Researcher: The target is a DUF3006 domain-containing protein from an Anaerolineae bacterium: MTDKETLKGVIDRFEGDWAVIELDGEIEPRNISRKLLPRRAKEGDHVQLEIEHGNVTKVQVDPEATQAAKERIKEKMERLRRGEHLRDDD

The starting nanobody, numbered sequentially along its chain, is: QVQLVESGGGLVQAGGSLRLSCAASGFTISTLSVWWYRQAPGKEREWVAAIDSDGSDTWYADSVKGRFTISRDNAKNTVYLQMNSLKPEDTAVYYCNVVIQTSGGDANEYWGQGTQVTVSA

Co-folded model of the target and the binder:
């Protein structure tokens, strides 16, 4: 109950046997063993870390958050291309 | 205490099947990736199969792909390796492995004592 925590973050990069994860609300990134991550975890994936009794017990990729972030970037790029194109035509 | 215990090994004829178990105690295995390795006499330990932390993905060494299946039973805190179509080349001691990491950053690797699988021609 109170001895459980859920942390959200993003995988910044892999360094050897470690994933460097930038956690929401924390200044320093954390190194998490790659063996604790799902095999399909990739750089840029949004993840949740569950901590129980001081141990990382679960690392999950959040595919909806990951996909939503990708779609927001794609929409921004499409708007920029349309806006730049329209300005150039003006 | 954190402990992994492999079981289910034994002697089987080529073409036979065995089901190995990796039972965990002192921690919950259901959210951890579990890795199977094997070591034949005079050879280096080699990776065999793995199942990810949420059970959504499995992957296998080429030498066992299509013959071995890894699965988990979270209610029993156990991971299984189903080995079908066994060959003499599969003879080895089989080990399961997990990593447990504290929120402070310390990561510890745990291995079981292994279970012997012997496949006769």
């Amino acid at each position: 109950m109170t001895d459980k925590e859920t942390l959200k973050g993003v995988i910044d990069r892999f360094e050897g046997d470690w994933a460097v994860i930038e956690l929401d609300g924390e200044i320093e990134p954390r190194n998490i063993s790659r063996k604790l991550l799902p095999r399909r975890a990739k750089e840029g994936d949004h993840v949740q870390l569950e901590i129980e009794h001081g141990n990382v017990t679960k690392v999950q990729v959040d595919p909806e958050a990951t996909q939503a972030a990708k779609e927001r970037i794609k929409e921004k790029m499409e708007r920029l291309r349309r806006g730049e194109h329209l300005r150039d035509d003006d | 205490q954190v402990q992994l215990v492999e079981s289910g090994g034994g002697l089987v004829q080529a073409g036979g099947s065995l089901r190995l178990s990796c039972a965990a105690s002192g921690f919950t295995i259901s959210t951890l990736s579990v890795w199977w390795y094997r070591q034949a006499p005079g050879k280096e330990r080699e990776w065999v199969a793995a199942i990810d932390s949420d059970g959504s993905d499995t992957w296998y060494a080429d030498s066992v792909k299509g013959r071995f299946t890894i699965s988990r039973d979270n209610a029993k805190n156990t991971v299984y390796l189903q080995m079908n179509s066994l060959k003499p080349e599969d003879t080895a001691v089989y080990y399961c492995n997990v990593v447990i990491q504290t929120s402070g950053g310390d990561a510890n690797e745990y291995w079981g004592q292994g279970t012997q699988v012997t496949v006769s021609a």

Modeller: All structures and binding changes here are computed predictions, not measurements.

Researcher: What happens with T28S/S33T, in the nanobody's CDR1?

Modeller: It is predicted to bind worse than the start, which remains our template. Binder S33 hydrogen-bonds to the backbone of target K35, while T28 has no steady partner. Threonine's extra methyl might crowd that bond, but the mutant cannot be placed reliably enough to tell.

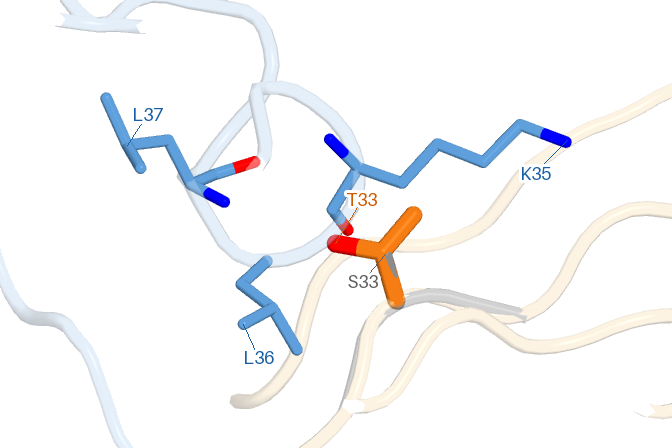
S33T is overlaid on the earlier pose near target K35, L36 and L37, with the old side chain gray, the new one orange and target residues blue. Here and below, any dashes link polar atoms that lie close in one sampled model; the description keeps to bonds found in a majority of the models.

Researcher: And N97S/S103P, in CDR3?

Modeller: Predicted binding is worse, with no dependable pose. In the template, N97 hydrogen-bonds to target K35, while S103 rests against target I51 and bonds through its backbone to R30 and G54. Proline restricts the backbone and lacks an amide hydrogen, so it may disrupt that pairing, though shortening residue 97 could also matter.

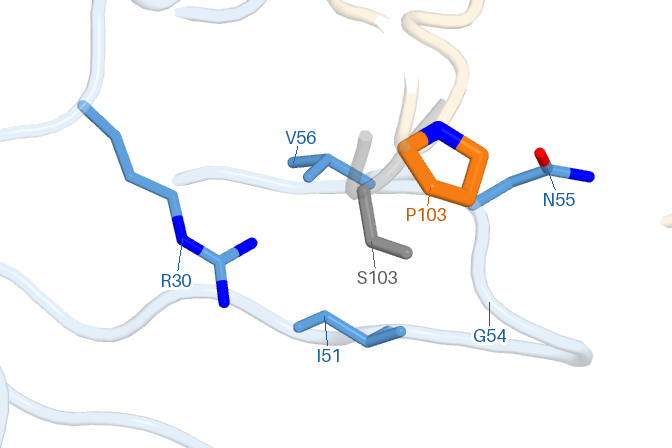
S103P is shown with target R30, I51 and G54.

Researcher: What about S33T/D57S, spanning CDR1 and CDR2?

Modeller: This too is predicted to bind worse, and its placement is uncertain. Serine lacks the charge behind binder D57's salt bridge to target R40. S33T may again disturb the bond to target K35, but neither mutant isolates it.

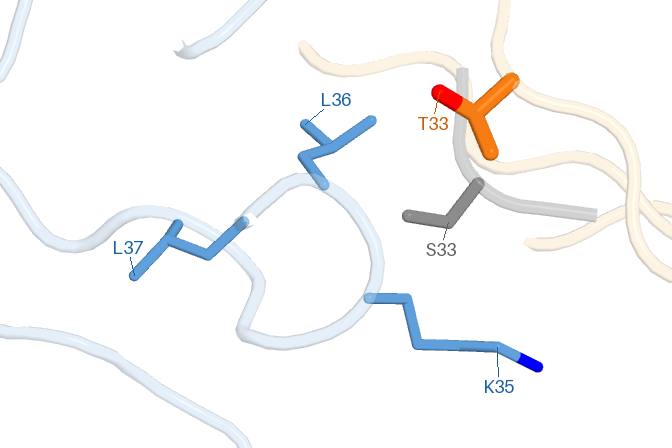
S33T appears beside target K35, L36 and L37.

Researcher: How does D52S/Q101L, in CDR2 and CDR3, fare?

Modeller: The model expects worse binding and settles on no pose. Binder D52 only grazes target P38 and R39, but Q101 hydrogen-bonds to the target backbone at N31 and S33 and lies against I32 and L36. Leucine could offer packing, but its side chain cannot form those bonds.

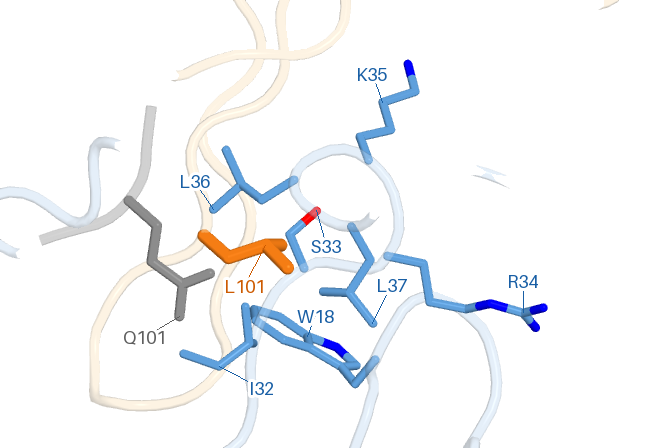
Q101L is overlaid on the earlier pose near target I32, S33 and L36.

Researcher: What do the larger, hydrophobic side chains of S33W/D57L do?

Modeller: They are predicted to make binding worse. The hydroxyl facing target K35 and the charge facing R40 are both gone, and tryptophan may be too large for serine's place. Without a trustworthy pose, that remains an inference.

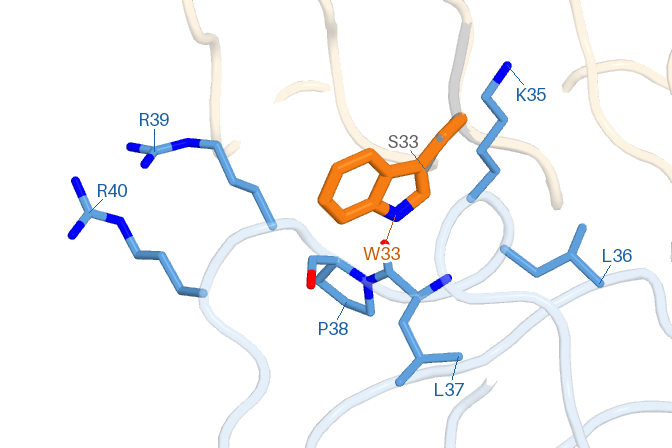
S33W is overlaid on the earlier pose beside target residues K35 through R40.

Researcher: And L32T/W59D, in CDR1 and CDR2?

Modeller: This mutant is predicted to bind far better and becomes the template. Binder W59 lay against target R39, whereas D59 forms a salt bridge with it, a plausible fit for this basic loop. Binder residue 32 makes only glancing contact before and after.

Elsewhere, binder W35 gains a hydrogen bond to the backbone of target K35 and packing against R39, and binder D52 gains a salt bridge to target K58. Binder T31 loses its packing against target T57. With the interface shifting so broadly, neither substitution can take sole credit.

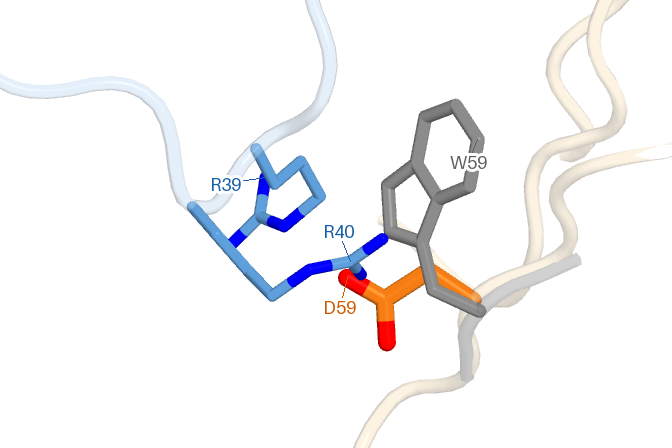
W59D is shown with the binders superimposed beside target R39 and R40.

Researcher: What comes of T31I/N97D, in CDR1 and CDR3?

Modeller: Binding is predicted to be better, and both substitutions join the template. Binder D97 keeps asparagine's packing against target K35 but turns the hydrogen bond into a salt bridge, adding a complementary charge with little change in shape. I31, like the threonine before it, only brushes the target around V56 and T57. Binder D52 and S53 also gain packing against target K58 and T57, respectively. The salt bridge is an appealing explanation, but it is not isolated.

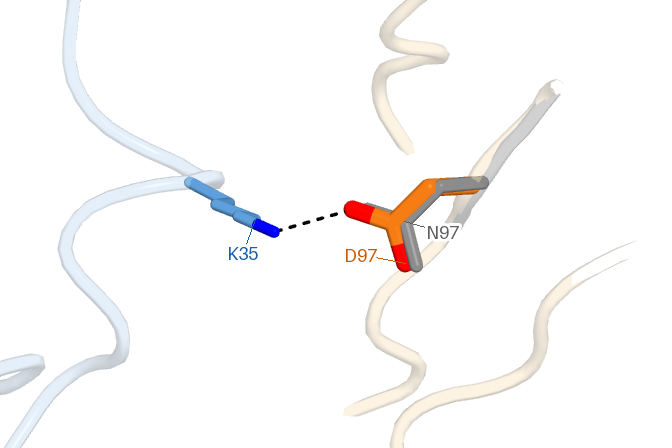
N97D is shown beside target K35.

Researcher: How about D97M/T102Q, both in CDR3?

Modeller: It is predicted to bind far worse, so the template stays. Methionine cannot keep the salt bridge to target K35, which may be the main cost, since binder T102 only skims target G54, N55 and V56. The mutant's own contacts are unresolved.

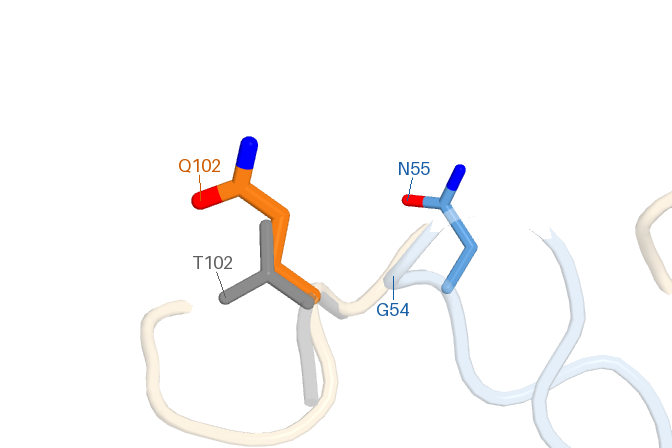
T102Q appears with target G54 and N55.

Researcher: And I31H/S56Q, in CDR1 and CDR2?

Modeller: Worse binding is predicted. Binder H31 settles against target T57, but binder S53 loses its packing there. Meanwhile, the hydrogen bond from binder S56 to target K58 fades to a faint touch with glutamine, suggesting that a longer polar side chain fits less well.

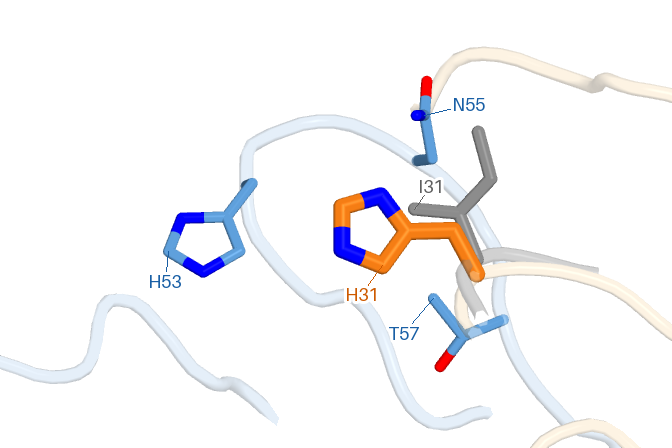
I31H is shown near target H53, N55 and T57.

Researcher: What does S53T/S56L do within CDR2?

Modeller: It makes predicted binding far worse. Binder S53 nestles against target T57 and hydrogen-bonds to its backbone, whereas threonine hardly makes contact. L56 cannot replace serine's bond to target K58. Binder S33 and framework Y37 also lose hydrogen bonds to target K35, so the disturbance seems to spread.

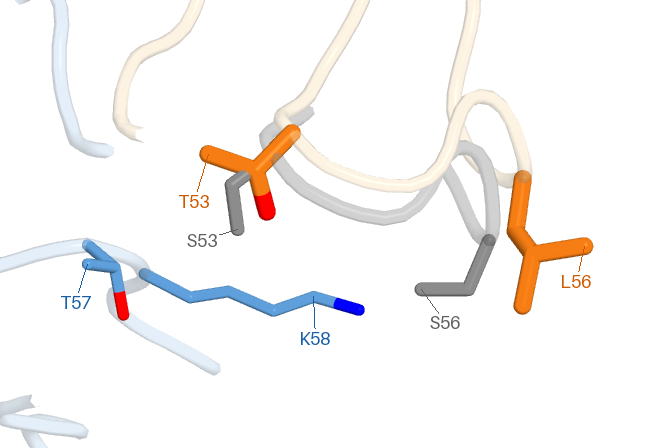
S53T/S56L is shown with target T57 and K58.

Researcher: What about D59W/G104S, restoring the CDR2 tryptophan alongside a CDR3 change?

Modeller: That is expected to bind far worse. In the current template, D59 only grazes target R39, while W59 lies against both P38 and R39. Binder residue 104 has no steady partner either way, and S103 gains packing against target G54. These contacts do not explain the loss.

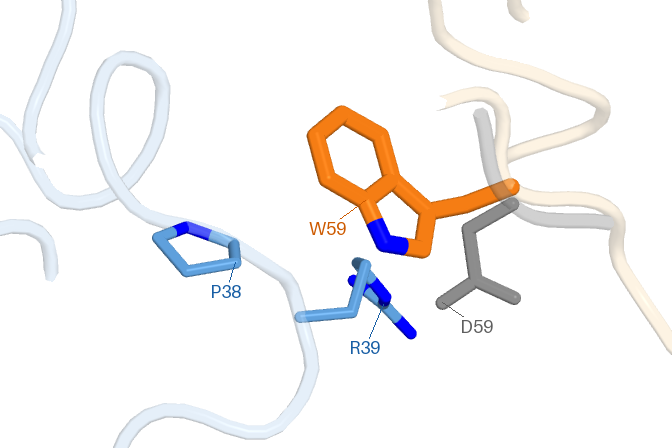
D59W appears beside target P38 and R39.

Researcher: And S53Y/D54E, in CDR2?

Modeller: The prediction is far worse binding. Binder Y53 lies against target T57 and K58 and hydrogen-bonds to E50, but gives up serine's bond to the T57 backbone. Binder E54 keeps aspartate's salt bridge to target K58. Binder S33 loses its bond to target K35, so the larger residues may nudge the nanobody out of position.

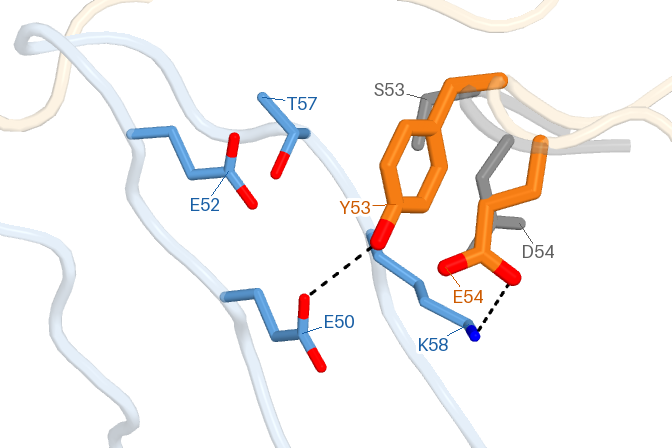
S53Y/D54E is shown among target E50, E52, T57 and K58.

Researcher: How does D52G/D59S, also in CDR2, compare?

Modeller: It is predicted to bind worse. Glycine loses binder D52's packing and salt bridge with target K58, and binder S53 no longer packs against target T57. Binder S59, D54 and D57 gain packing against target R39, K58 and P38, respectively, which apparently does not offset removing negative charge from beside this basic surface.

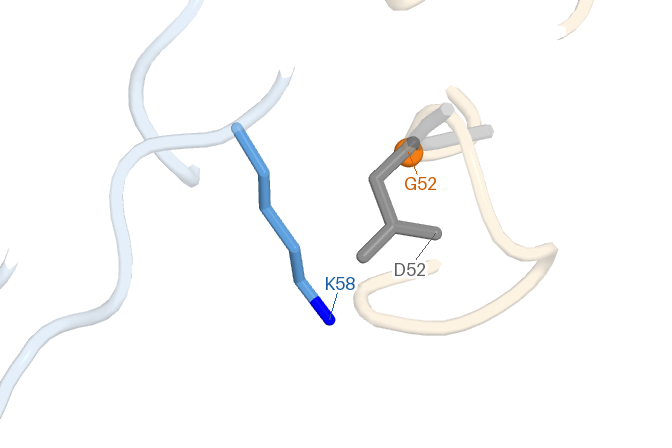
D52G is shown next to target K58.

Researcher: What happens with T32Y/W35V, in CDR1?

Modeller: Modelled binding is far worse, and no reliable pose emerges. Binder W35 spans target K35 and R39 and hydrogen-bonds to the K35 backbone. Valine has neither that reach nor a side-chain donor. Tyrosine could also crowd position 32, where threonine makes only slight contact.

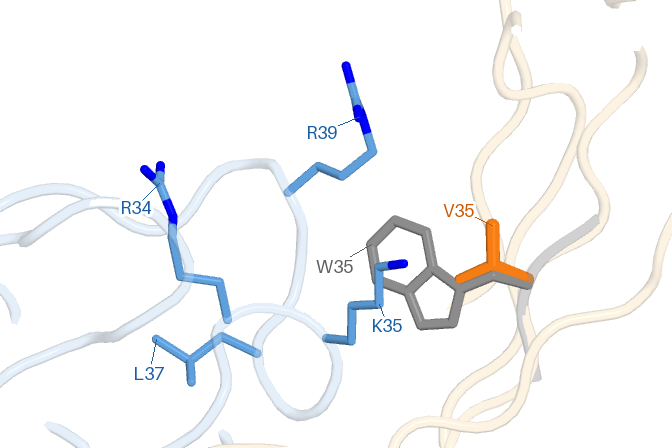
W35V is overlaid on the earlier pose near target R34, K35, L37 and R39.

Researcher: And S56A/V99Y, in CDR2 and CDR3?

Modeller: This pair is predicted to bind far worse. Alanine removes the hydroxyl that bonds to target K58, and tyrosine may overfill the space where binder V99 meets target S33 and K35. The mutant's placement is too uncertain to confirm either.

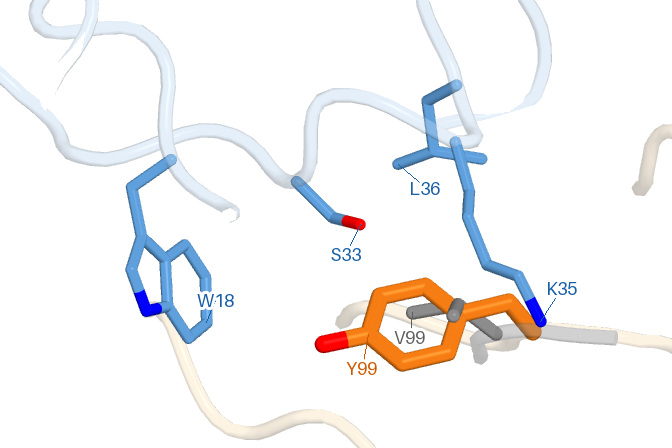
V99Y appears with target W18, S33, K35 and L36.

Researcher: What about D54K/A107Y, in the same loops?

Modeller: Far worse binding is expected, with no clear arrangement. Lysine replaces binder D54's salt bridge with a like charge near target K58, which probably repels it. Binder A107 sits against target W18, where tyrosine may not fit.

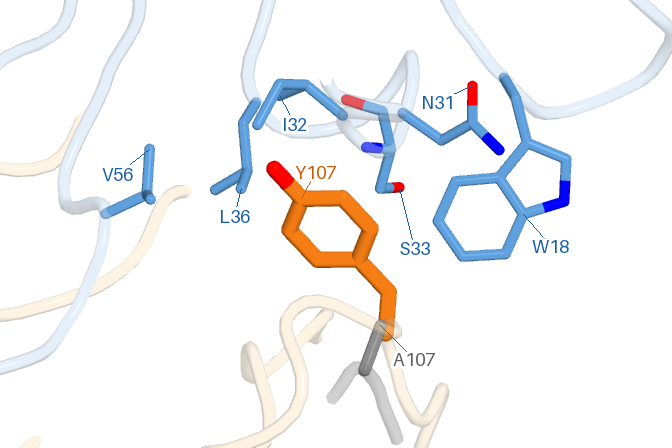
A107Y is overlaid on the earlier pose near target W18, N31, I32 and S33.

Researcher: How does W35D/Q101I, in CDR1 and CDR3, do?

Modeller: It is predicted to bind far worse and cannot be positioned with confidence. Aspartate complements the charge of target K35 and R39 but lacks tryptophan's broad packing surface. Isoleucine cannot reproduce glutamine's side-chain bonds to the target backbone at N31 and S33. Either loss could matter.

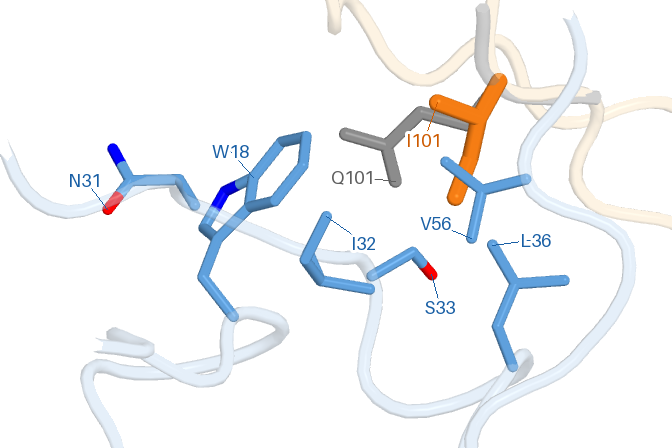
Q101I is overlaid on the earlier pose near target N31, I32, S33 and L36.

Researcher: And D57S/Q101I?

Modeller: Again the model predicts far worse binding, without a settled pose. The substitutions remove the charge that pairs with target R40 and the amide that bonds to target N31 and S33. Neither appears alone, so their shares are unknown.

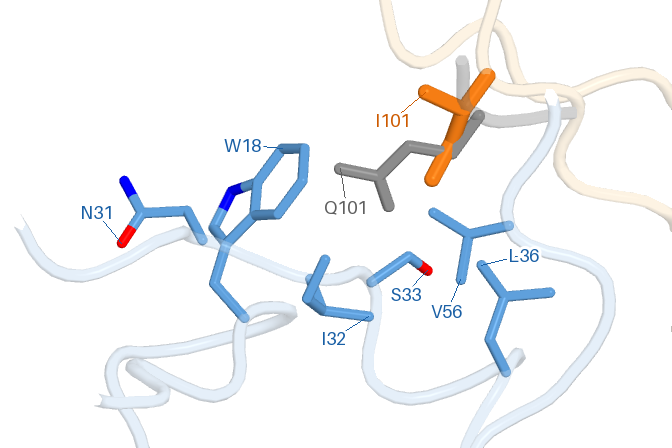
Q101I is overlaid on the earlier pose among target W18, N31, S33 and V56.

Researcher: Which design comes out best overall?

Modeller: The template carrying T31I/L32T/W59D/N97D, which is predicted to bind far better than the start, with moderate confidence in its interface. Its sequence is: QVQLVESGGGLVQAGGSLRLSCAASGFTISITSVWWYRQAPGKEREWVAAIDSDGSDTDYADSVKGRFTISRDNAKNTVYLQMNSLKPEDTAVYYCDVVIQTSGGDANEYWGQGTQVTVSA

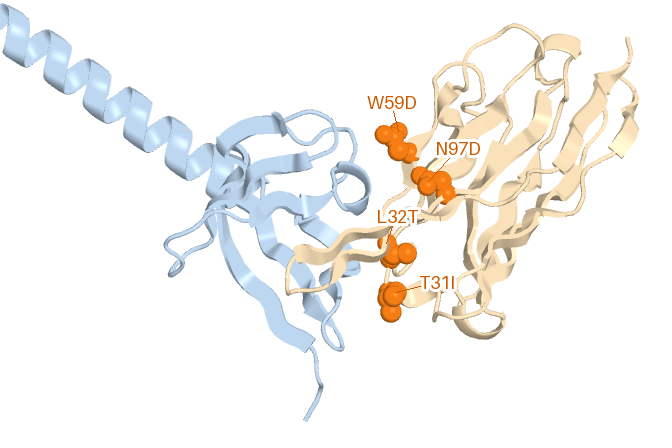
The whole final complex shows the target in pale blue, the binder in pale orange and the side chains changed from the start as orange spheres.

Researcher: What does this target want from a binder?

Modeller: The predictions favor acidic side chains around its basic residues: binder D97 and E109 at target K35, binder D52 and D54 at target K58, and binder D57 at target R40. Aspartate at binder position 59 also belongs to the favored design, although its salt bridge to target R39 does not persist.

They also favor closely fitted shapes. Around target K35 and R39, the binder supplies aromatic W35, Y37 and W47 and compact V99. Small binder serines at 33, 53 and 56 hydrogen-bond to target K35, T57 and K58, respectively. In CDR3, Q101 offers an amide to the target backbone, S103 bonds through its own backbone, and small A107 fits against target W18.

The predictions argue against enlarging those small residues, removing or reversing the negative charges, shrinking W35, making position 101 hydrophobic or putting proline at 103. Because the substitutions come in pairs, each of these preferences is an inference.